# Redesigning a minibinder for an Actinomycetes DUF4375 protein

The target was a DUF4375 domain-containing protein from Actinomycetes.

Target sequence: MTSPESESILAYAADLTREDVTTLETFLNTQLGRVYEVVGETGETSFAMQSLLILVSDSAGFLHGLLRLEQPDSWQRAAIVREWQRLRSTAHPFNHCEGFNYDRWWNQVQHYDATDERAESERIIRLADETVLDEGSAPTE

Starting minibinder: MTKKELLIYLQVKILIPKYEDANGVDLGGNPSPELVEEMFYKAKEELGIEDPIDVKAFTKNFLSQ

A model of the two together, with the target as the first chain:
Amino acid sequence: MTSPESESILAYAADLTREDVTTLETFLNTQLGRVYEVVGETGETSFAMQSLLILVSDSAGFLHGLLRLEQPDSWQRAAIVREWQRLRSTAHPFNHCEGFNYDRWWNQVQHYDATDERAESERIIRLADETVLDEGSAPTE
Amino acid sequence: MTKKELLIYLQVKILIPKYEDANGVDLGGNPSPELVEEMFYKAKEELGIEDPIDVKAFTKNFLSQ
């Protein structure tokens, strides 16, 4: 069943689809491509635009590969979060352009899923408790 | 590589994963020359690029990357 628009808001990288990446990459190619078309065939601006377009393509390709993993490990989950954040932040200067997807691209995505978010919160609390206990207590884990 | 050739190249890199998803296949980053040629023409159409570009040279360059 298709969810209401508010349920399509992206909060965790686990909810990313390969279509999310394709759609964002296509948007960036469109916006950057418009600028690229009007600069000269050579020169510093043309080379800078070429480099940026290639970086977007390489980042999207890497993320596509990561999203094929059925059960990503902790390193792979962190890479998914990082690469998505990289791509979506690249799109933010174009947030007034037609086709910018506020539901999927606006929010920062800091965690893969709620489980990873909870685990990080618990790790931070545990480290804080260990610091206090080291000052004169002896309970051990 | 000209600007238009680069834009087509980047679009082909988008179209190949879409083809994999639509057909339930994993090409492992190794598409056939025939598939690259098909995506080349689809990319030209989608981008509105009518310039004559040597598809065989394009395909060879794409696959050598």

Every structure and binding outcome here was predicted by computer, and none was measured.

## Step 1: K3→R and L7→F

Together, K3→R and L7→F were predicted to improve binding. Like the lysine before it, R3 hydrogen-bonded to the target backbone around Y36 and E37, and it added a salt bridge to target E41. F7 kept leucine's contacts with target Y36 and E37 and also reached G33, where the lack of a side chain may have left room for a ring. Either replacement could have supplied the gain, and the pair became the current lead.

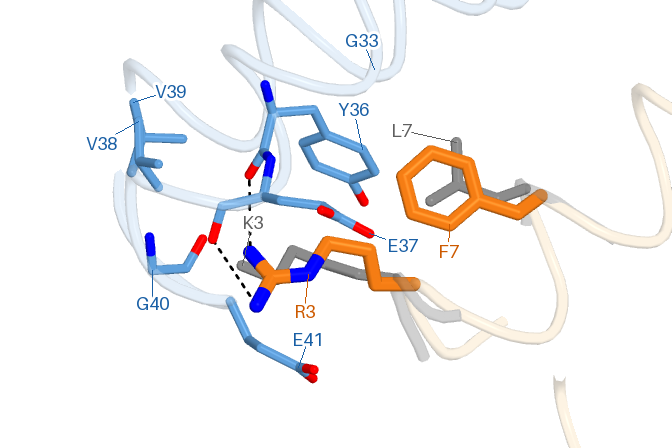
K3→R and L7→F beside target G33 and Y36 through E41, with old side chains gray, new ones orange and target residues blue. Only one of the repeated predictions is pictured each time, with dashes for its possible hydrogen bonds; a bond that most other predictions lack is treated as absent in the text.

## Step 2: F7→R, L10→M and D26→N

With F7→R, L10→M and D26→N, the design was a far poorer predicted binder. In the current lead, F7 lay against target Y36, L10 touched target L53, and D26 formed a salt bridge with target R68. The variant could not be placed reliably on the target, so its contacts were unknown. Adding charge to a nonpolar patch while removing a charge pair was a plausible cause.

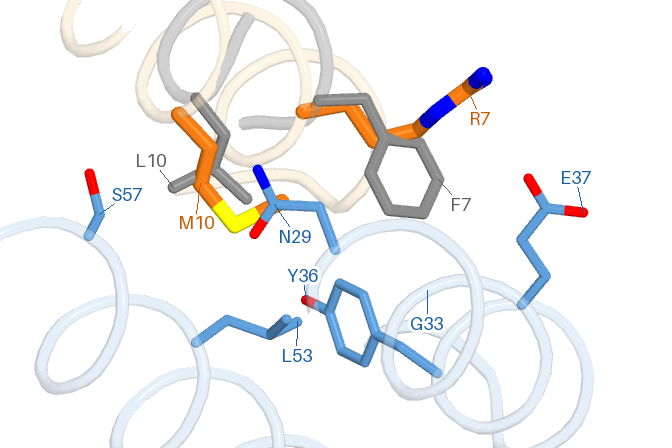
L10→M and F7→R, with target G33, Y36, E37 and L53.

## Step 3: R3→K, I14→M and A57→E

The combination of R3→K, I14→M and A57→E was expected to hurt. K3 still bonded to the target backbone but lacked the salt bridge to target E41. M14 touched target T26 as well as E25, while binder position 57 stayed out of the interface. Elsewhere, binder E20 lost its salt bridge to target R18, and the binder's loop lost some contact with target R68. No single replacement could be blamed, and none was kept.

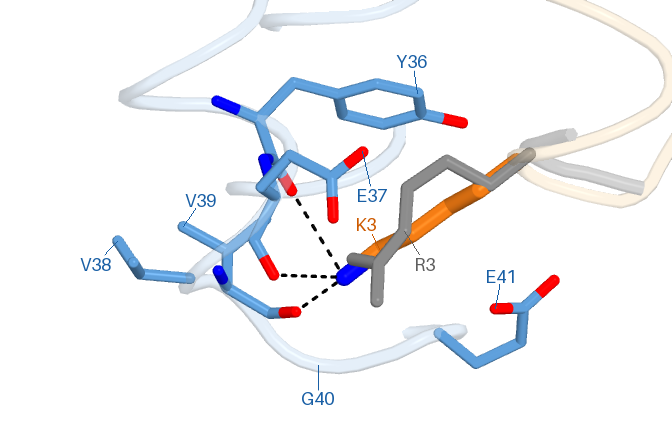
R3→K beside target Y36 through E41.

## Step 4: I14→L

On its own, I14→L was predicted to impair binding. Both isomers rested against target E25, although the salt bridge between binder E20 and target R18 disappeared. Isoleucine branches closer to the backbone and may have fitted this spot better, but the local contacts did not explain the difference. I14 stayed.

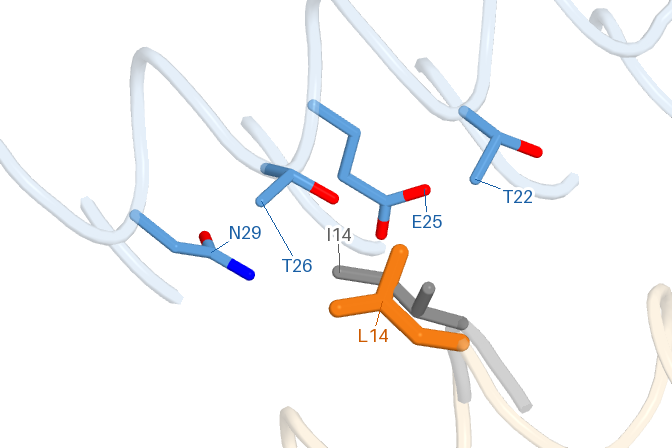
I14→L near target T22, E25, T26 and N29.

## Step 5: L6→F and P17→R

Introducing L6→F and P17→R gave a better predicted binder. F6 retained leucine's contacts with target Y36, Q50 and I54 and extended to L53, covering more of a largely nonpolar patch. Proline had touched only target H64, whereas R17 also met target G61 and formed a salt bridge with target E25. Removing a proline may have steadied the binder's first helix too.

New hydrogen bonds joined binder K13 to target S57 and binder D21 to target H64, though some contacts with target R18 and R68 were lost. Both replacements entered the current lead, their separate contributions unresolved.

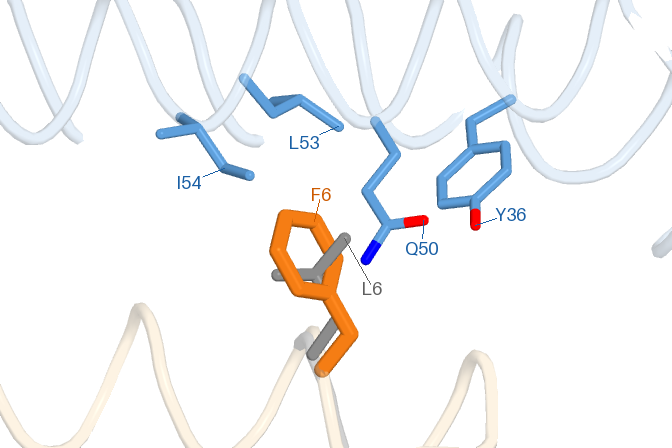
L6→F among target Y36, Q50, L53 and I54.

## Step 6: F7→M, V25→Q and E50→D

F7→M, V25→Q and E50→D were jointly expected to enhance affinity. The flexible methionine kept contact with target Y36, gave up G33 and E37, and reached the nonpolar L53. Binder positions 25 and 50, both in loops, made no lasting contact with the target before or after. M7 was thus the only replacement at the interface, but indirect loop effects could not be excluded. All three were carried forward.

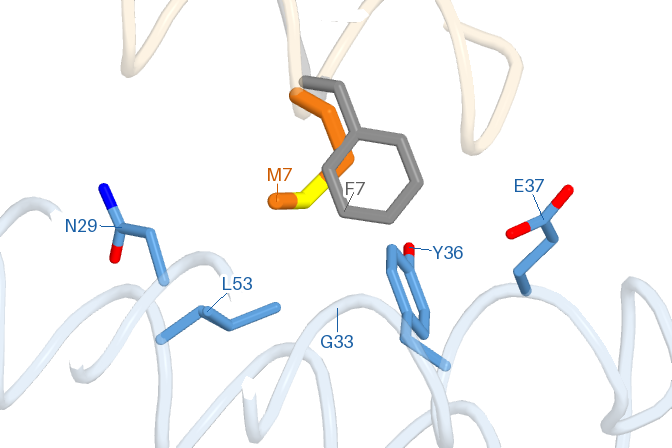
F7→M with target G33, Y36, E37 and L53.

## Step 7: M7→L and R17→E

The variant carrying M7→L and R17→E was predicted to bind much worse. L7 still touched target Y36 but exchanged L53 for E37. E17 remained against target H64, yet put a negative charge beside target E25, where arginine had made a salt bridge. Turning attraction into repulsion seemed the likelier problem, and both replacements were dropped.

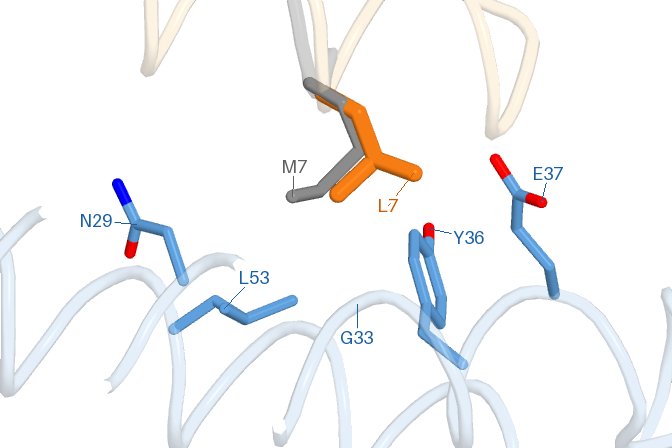
M7→L near target Y36, E37 and L53.

## Step 8: M7→L, L10→F and K18→H

Combining M7→L, L10→F and K18→H was expected to reduce affinity sharply. L7 added contacts with target G33 and E37, F10 spread from target L53 onto I54 and S57, and H18 touched target T22 as lysine had. These contacts offered no clear reason for the drop. Touching more of the target was not enough, and the current lead stood.

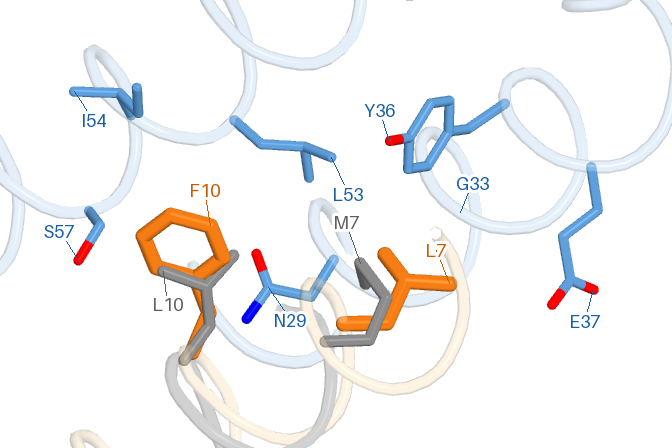
M7→L and L10→F with target Y36, L53, I54 and S57.

## Step 9: I14→H and R17→H

I14→H with R17→H was predicted to impair binding severely, and no dependable bound arrangement emerged. Both original residues had engaged target E25, I14 through packing and R17 through a salt bridge. Histidine is more polar than isoleucine and, unlike arginine, mostly uncharged at neutral pH, so it may have served neither role. Neither replacement was retained.

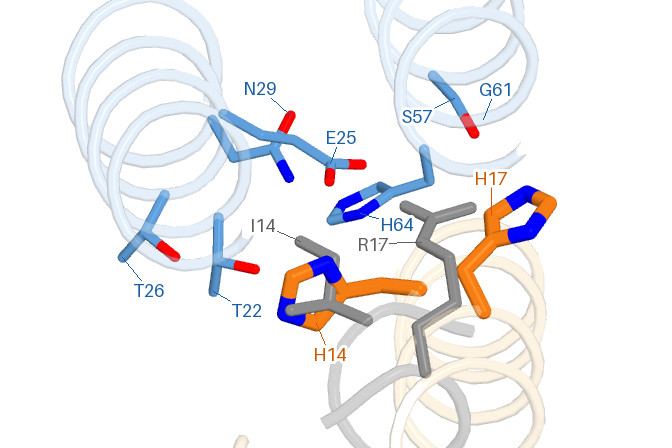
R17→H and I14→H, with target T22, E25, G61 and H64.

## Step 10: R3→G and D26→S

A poorer predicted binder resulted from R3→G and D26→S. Glycine made a backbone hydrogen bond to target E41 but lost arginine's packing, its salt bridge and its bonds to the target backbone at Y36 and V39. S26 only grazed target R68, which lost its salt bridges to both binder D26 and D21. Both ends of the interface had probably loosened, and the variant was set aside.

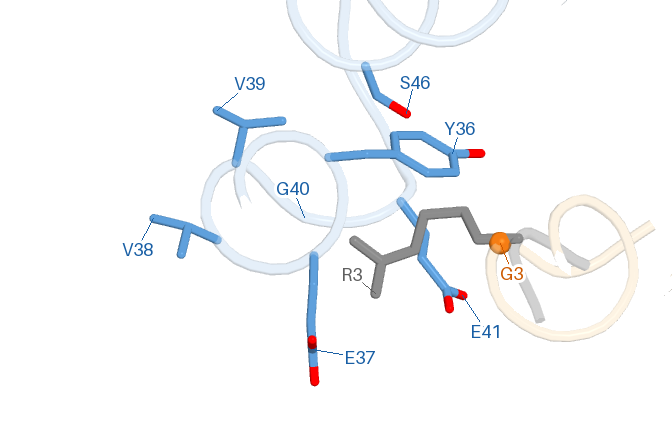
R3→G beside target Y36 through E41 and S46.

## Step 11: F6→W and M7→F

F6→W and M7→F were expected to hurt badly. Where F6 had touched target Y36, Q50, L53 and I54, tryptophan retained only I54, suggesting that its larger ring system fitted poorly. F7 left target L53 and returned to G33, Y36 and E37. Since phenylalanine had occupied position 7 in earlier leads, W6 was the stronger suspect. Neither was adopted.

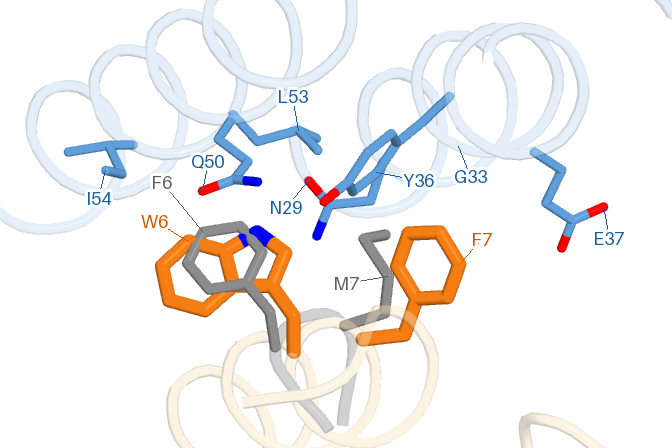
F6→W and M7→F with target G33, Y36, Q50, L53 and I54.

## Step 12: R3→K

The lone replacement R3→K was predicted to improve binding. Lysine gave up the salt bridge to target E41 but gained a backbone hydrogen bond with that residue and contact with target G40. It also bonded to the target backbone at E37, in addition to Y36 and V39. Its compact charged tip may have suited the carbonyl oxygens exposed where this target helix ends.

The gain came despite binder M7 losing target L53 and binder D21 losing its salt bridge to target R68. K3 joined the current lead, which suggested that the setback in step 3 had come from the accompanying replacements or the different background.

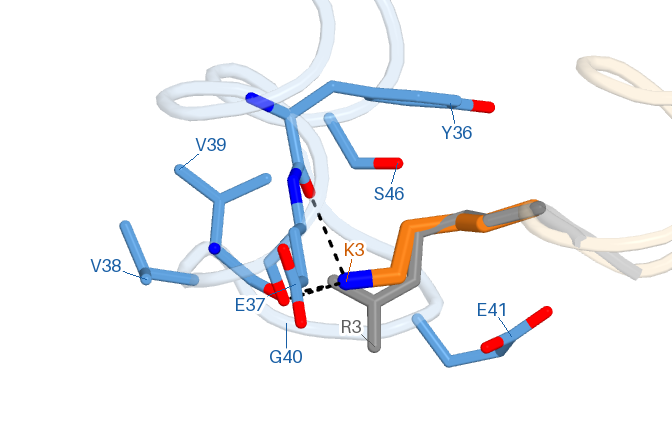
R3→K with target Y36, E37, V39, G40 and E41.

## Step 13: K3→T, F6→Y and R17→L

After K3→T, F6→Y and R17→L, the design was predicted to bind far worse. The binder shifted on the target, and the short T3 bonded to target Q50 instead of the backbone at the helix end. Y6 kept only target L53 and I54, while L17 could not form the salt bridge to target E25. A new salt bridge from binder K4 to target E37 apparently did not compensate, and the current lead was unchanged.

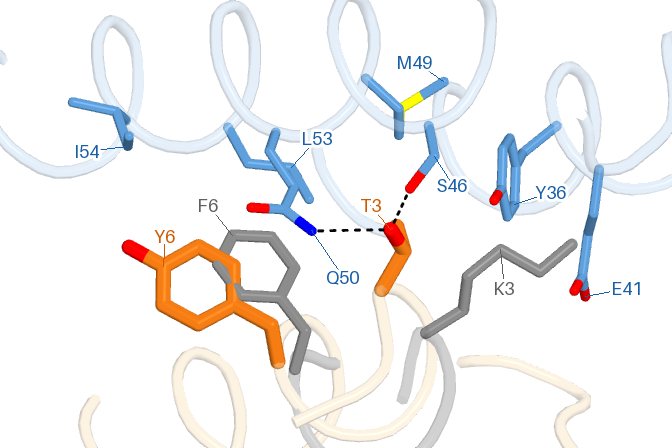
K3→T and F6→Y with target Y36, E41, M49, Q50, L53 and I54.

## Step 14: E20→F

E20→F was expected to reduce affinity. Glutamate had formed a salt bridge with target R68, whereas phenylalanine found no stable partner. Binder D26 also lost its bridge to that arginine, although binder L27 now lay against it. Nonpolar contact seemed a poor substitute for charge pairing here, so E20 remained.

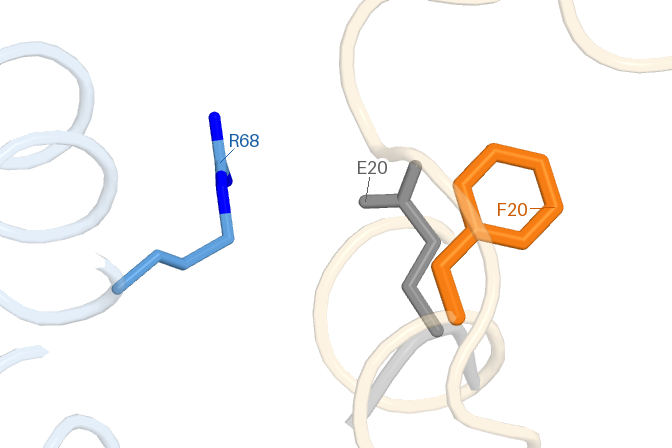
E20→F near target R68.

## Step 15: T2→D, I14→Y and D21→Q

T2→D, I14→Y and D21→Q produced a much poorer predicted binder. Binder position 2 stayed at the fringe of the interface, and Y14 only brushed target T22 and E25. Q21 lost aspartate's salt bridge to target R18 and hydrogen bond to target H64. The links from binder K13 to target S57 and binder E20 to target R68 also vanished, suggesting a wider disruption of the polar contacts. The set was discarded.

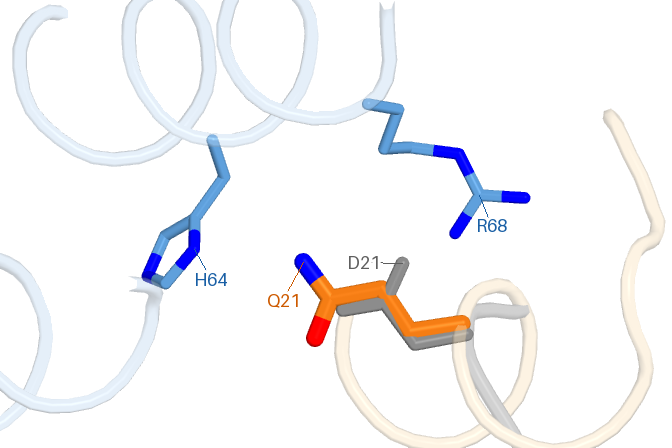
D21→Q near target H64 and R68, with the old binder overlaid on the new pose.

## Step 16: M1→Q, F6→K and D26→P

M1→Q, F6→K and D26→P were predicted to impair binding greatly. Binder position 1 had no regular contact in either form. K6 merely skimmed target Y36 and Q50, a charged side chain probably being ill suited to the patch F6 had covered. P26 could not form a salt bridge with target R68, and binder E20 lost its own. None of the three was kept.

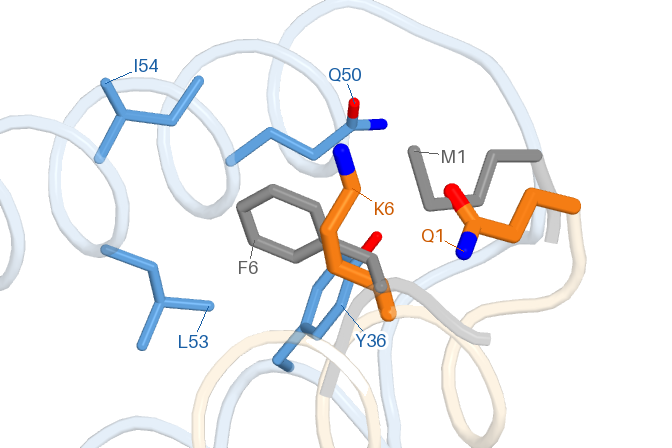
F6→K and M1→Q, with target Y36, Q50, L53 and I54.

## Step 17: M7→S

With M7→S alone, the design was predicted to bind worse. Methionine had rested against target Y36, which the small, polar serine scarcely reached. No other contacts changed, so lost packing on the tyrosine was the simplest explanation. M7 stayed in place.

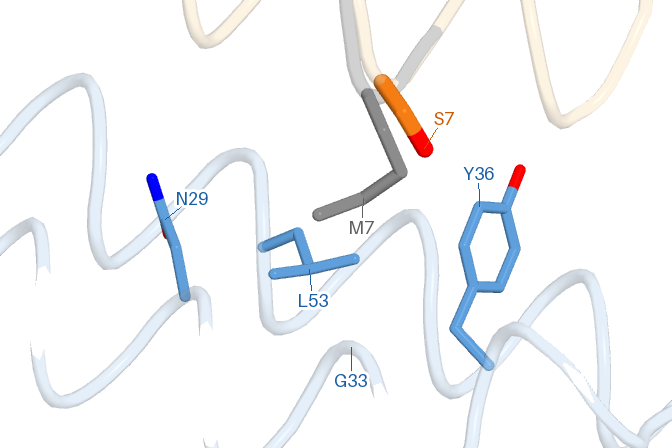
M7→S near target N29, G33, Y36 and L53.

## Step 18: F6→W and K18→I

Pairing F6→W with K18→I was expected to hurt substantially. W6 touched target Q50 and I54 but lost Y36 and L53, while I18 preserved lysine's contact with target T22. Binder M7 picked up target G33 and L53 without rescuing the design. As in step 11, the contacts pointed toward tryptophan, though it was never tested alone. The current lead held.

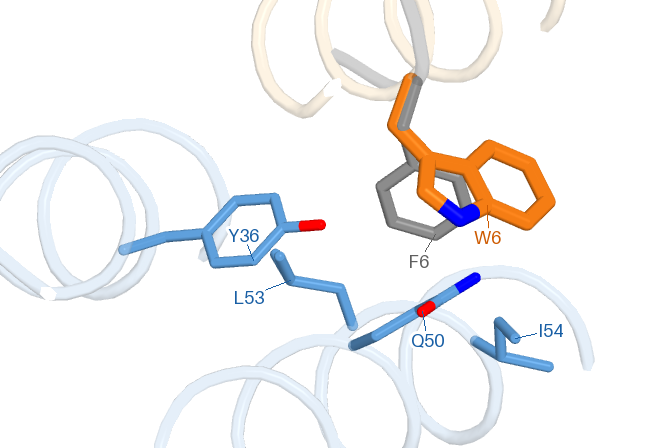
F6→W among target Y36, Q50, L53 and I54.

## The resulting design: L6→F, L7→M, P17→R, V25→Q and E50→D

The best design overall came from step 12. It was a far better predicted binder than the starting sequence, with a confidently modelled interface. Binder position 3 had returned to its original lysine, leaving five replacements.

Final sequence: MTKKEFMIYLQVKILIRKYEDANGQDLGGNPSPELVEEMFYKAKEELGIDDPIDVKAFTKNFLSQ

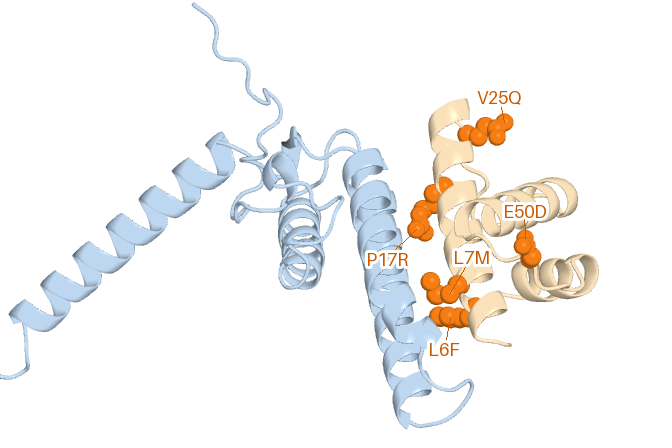
The final complex, with the target pale blue, the binder pale orange and side chains that differ from the start as orange spheres.

## What this target wants from a binder

The predictions favored an interface carried mainly by the binder's first helix. At one end, K3 bonded to the target backbone at Y36, E37 and V39, and it beat arginine in the only direct comparison. Next came nonpolar side chains of moderate size: F6 across target Y36, Q50, L53 and I54, M7 against target Y36, and L10 against target L53.

Farther along, the favored pattern was mostly polar. Binder K13 hydrogen-bonded to target S57, and the positive R17 paired with target E25, beside which I14 was preferred to leucine. Acidic binder residues met the target's arginines, with D21 at target R18 and both E20 and D26 at target R68.

Single replacements argued against serine at binder position 7, leucine at 14 and phenylalanine at 20. With less certainty, because the replacements came in groups, the predictions also disfavored short side chains at 3, tryptophan, tyrosine or lysine at 6, extra bulk at 10, and loss of the matching charge at 17, 21 or 26.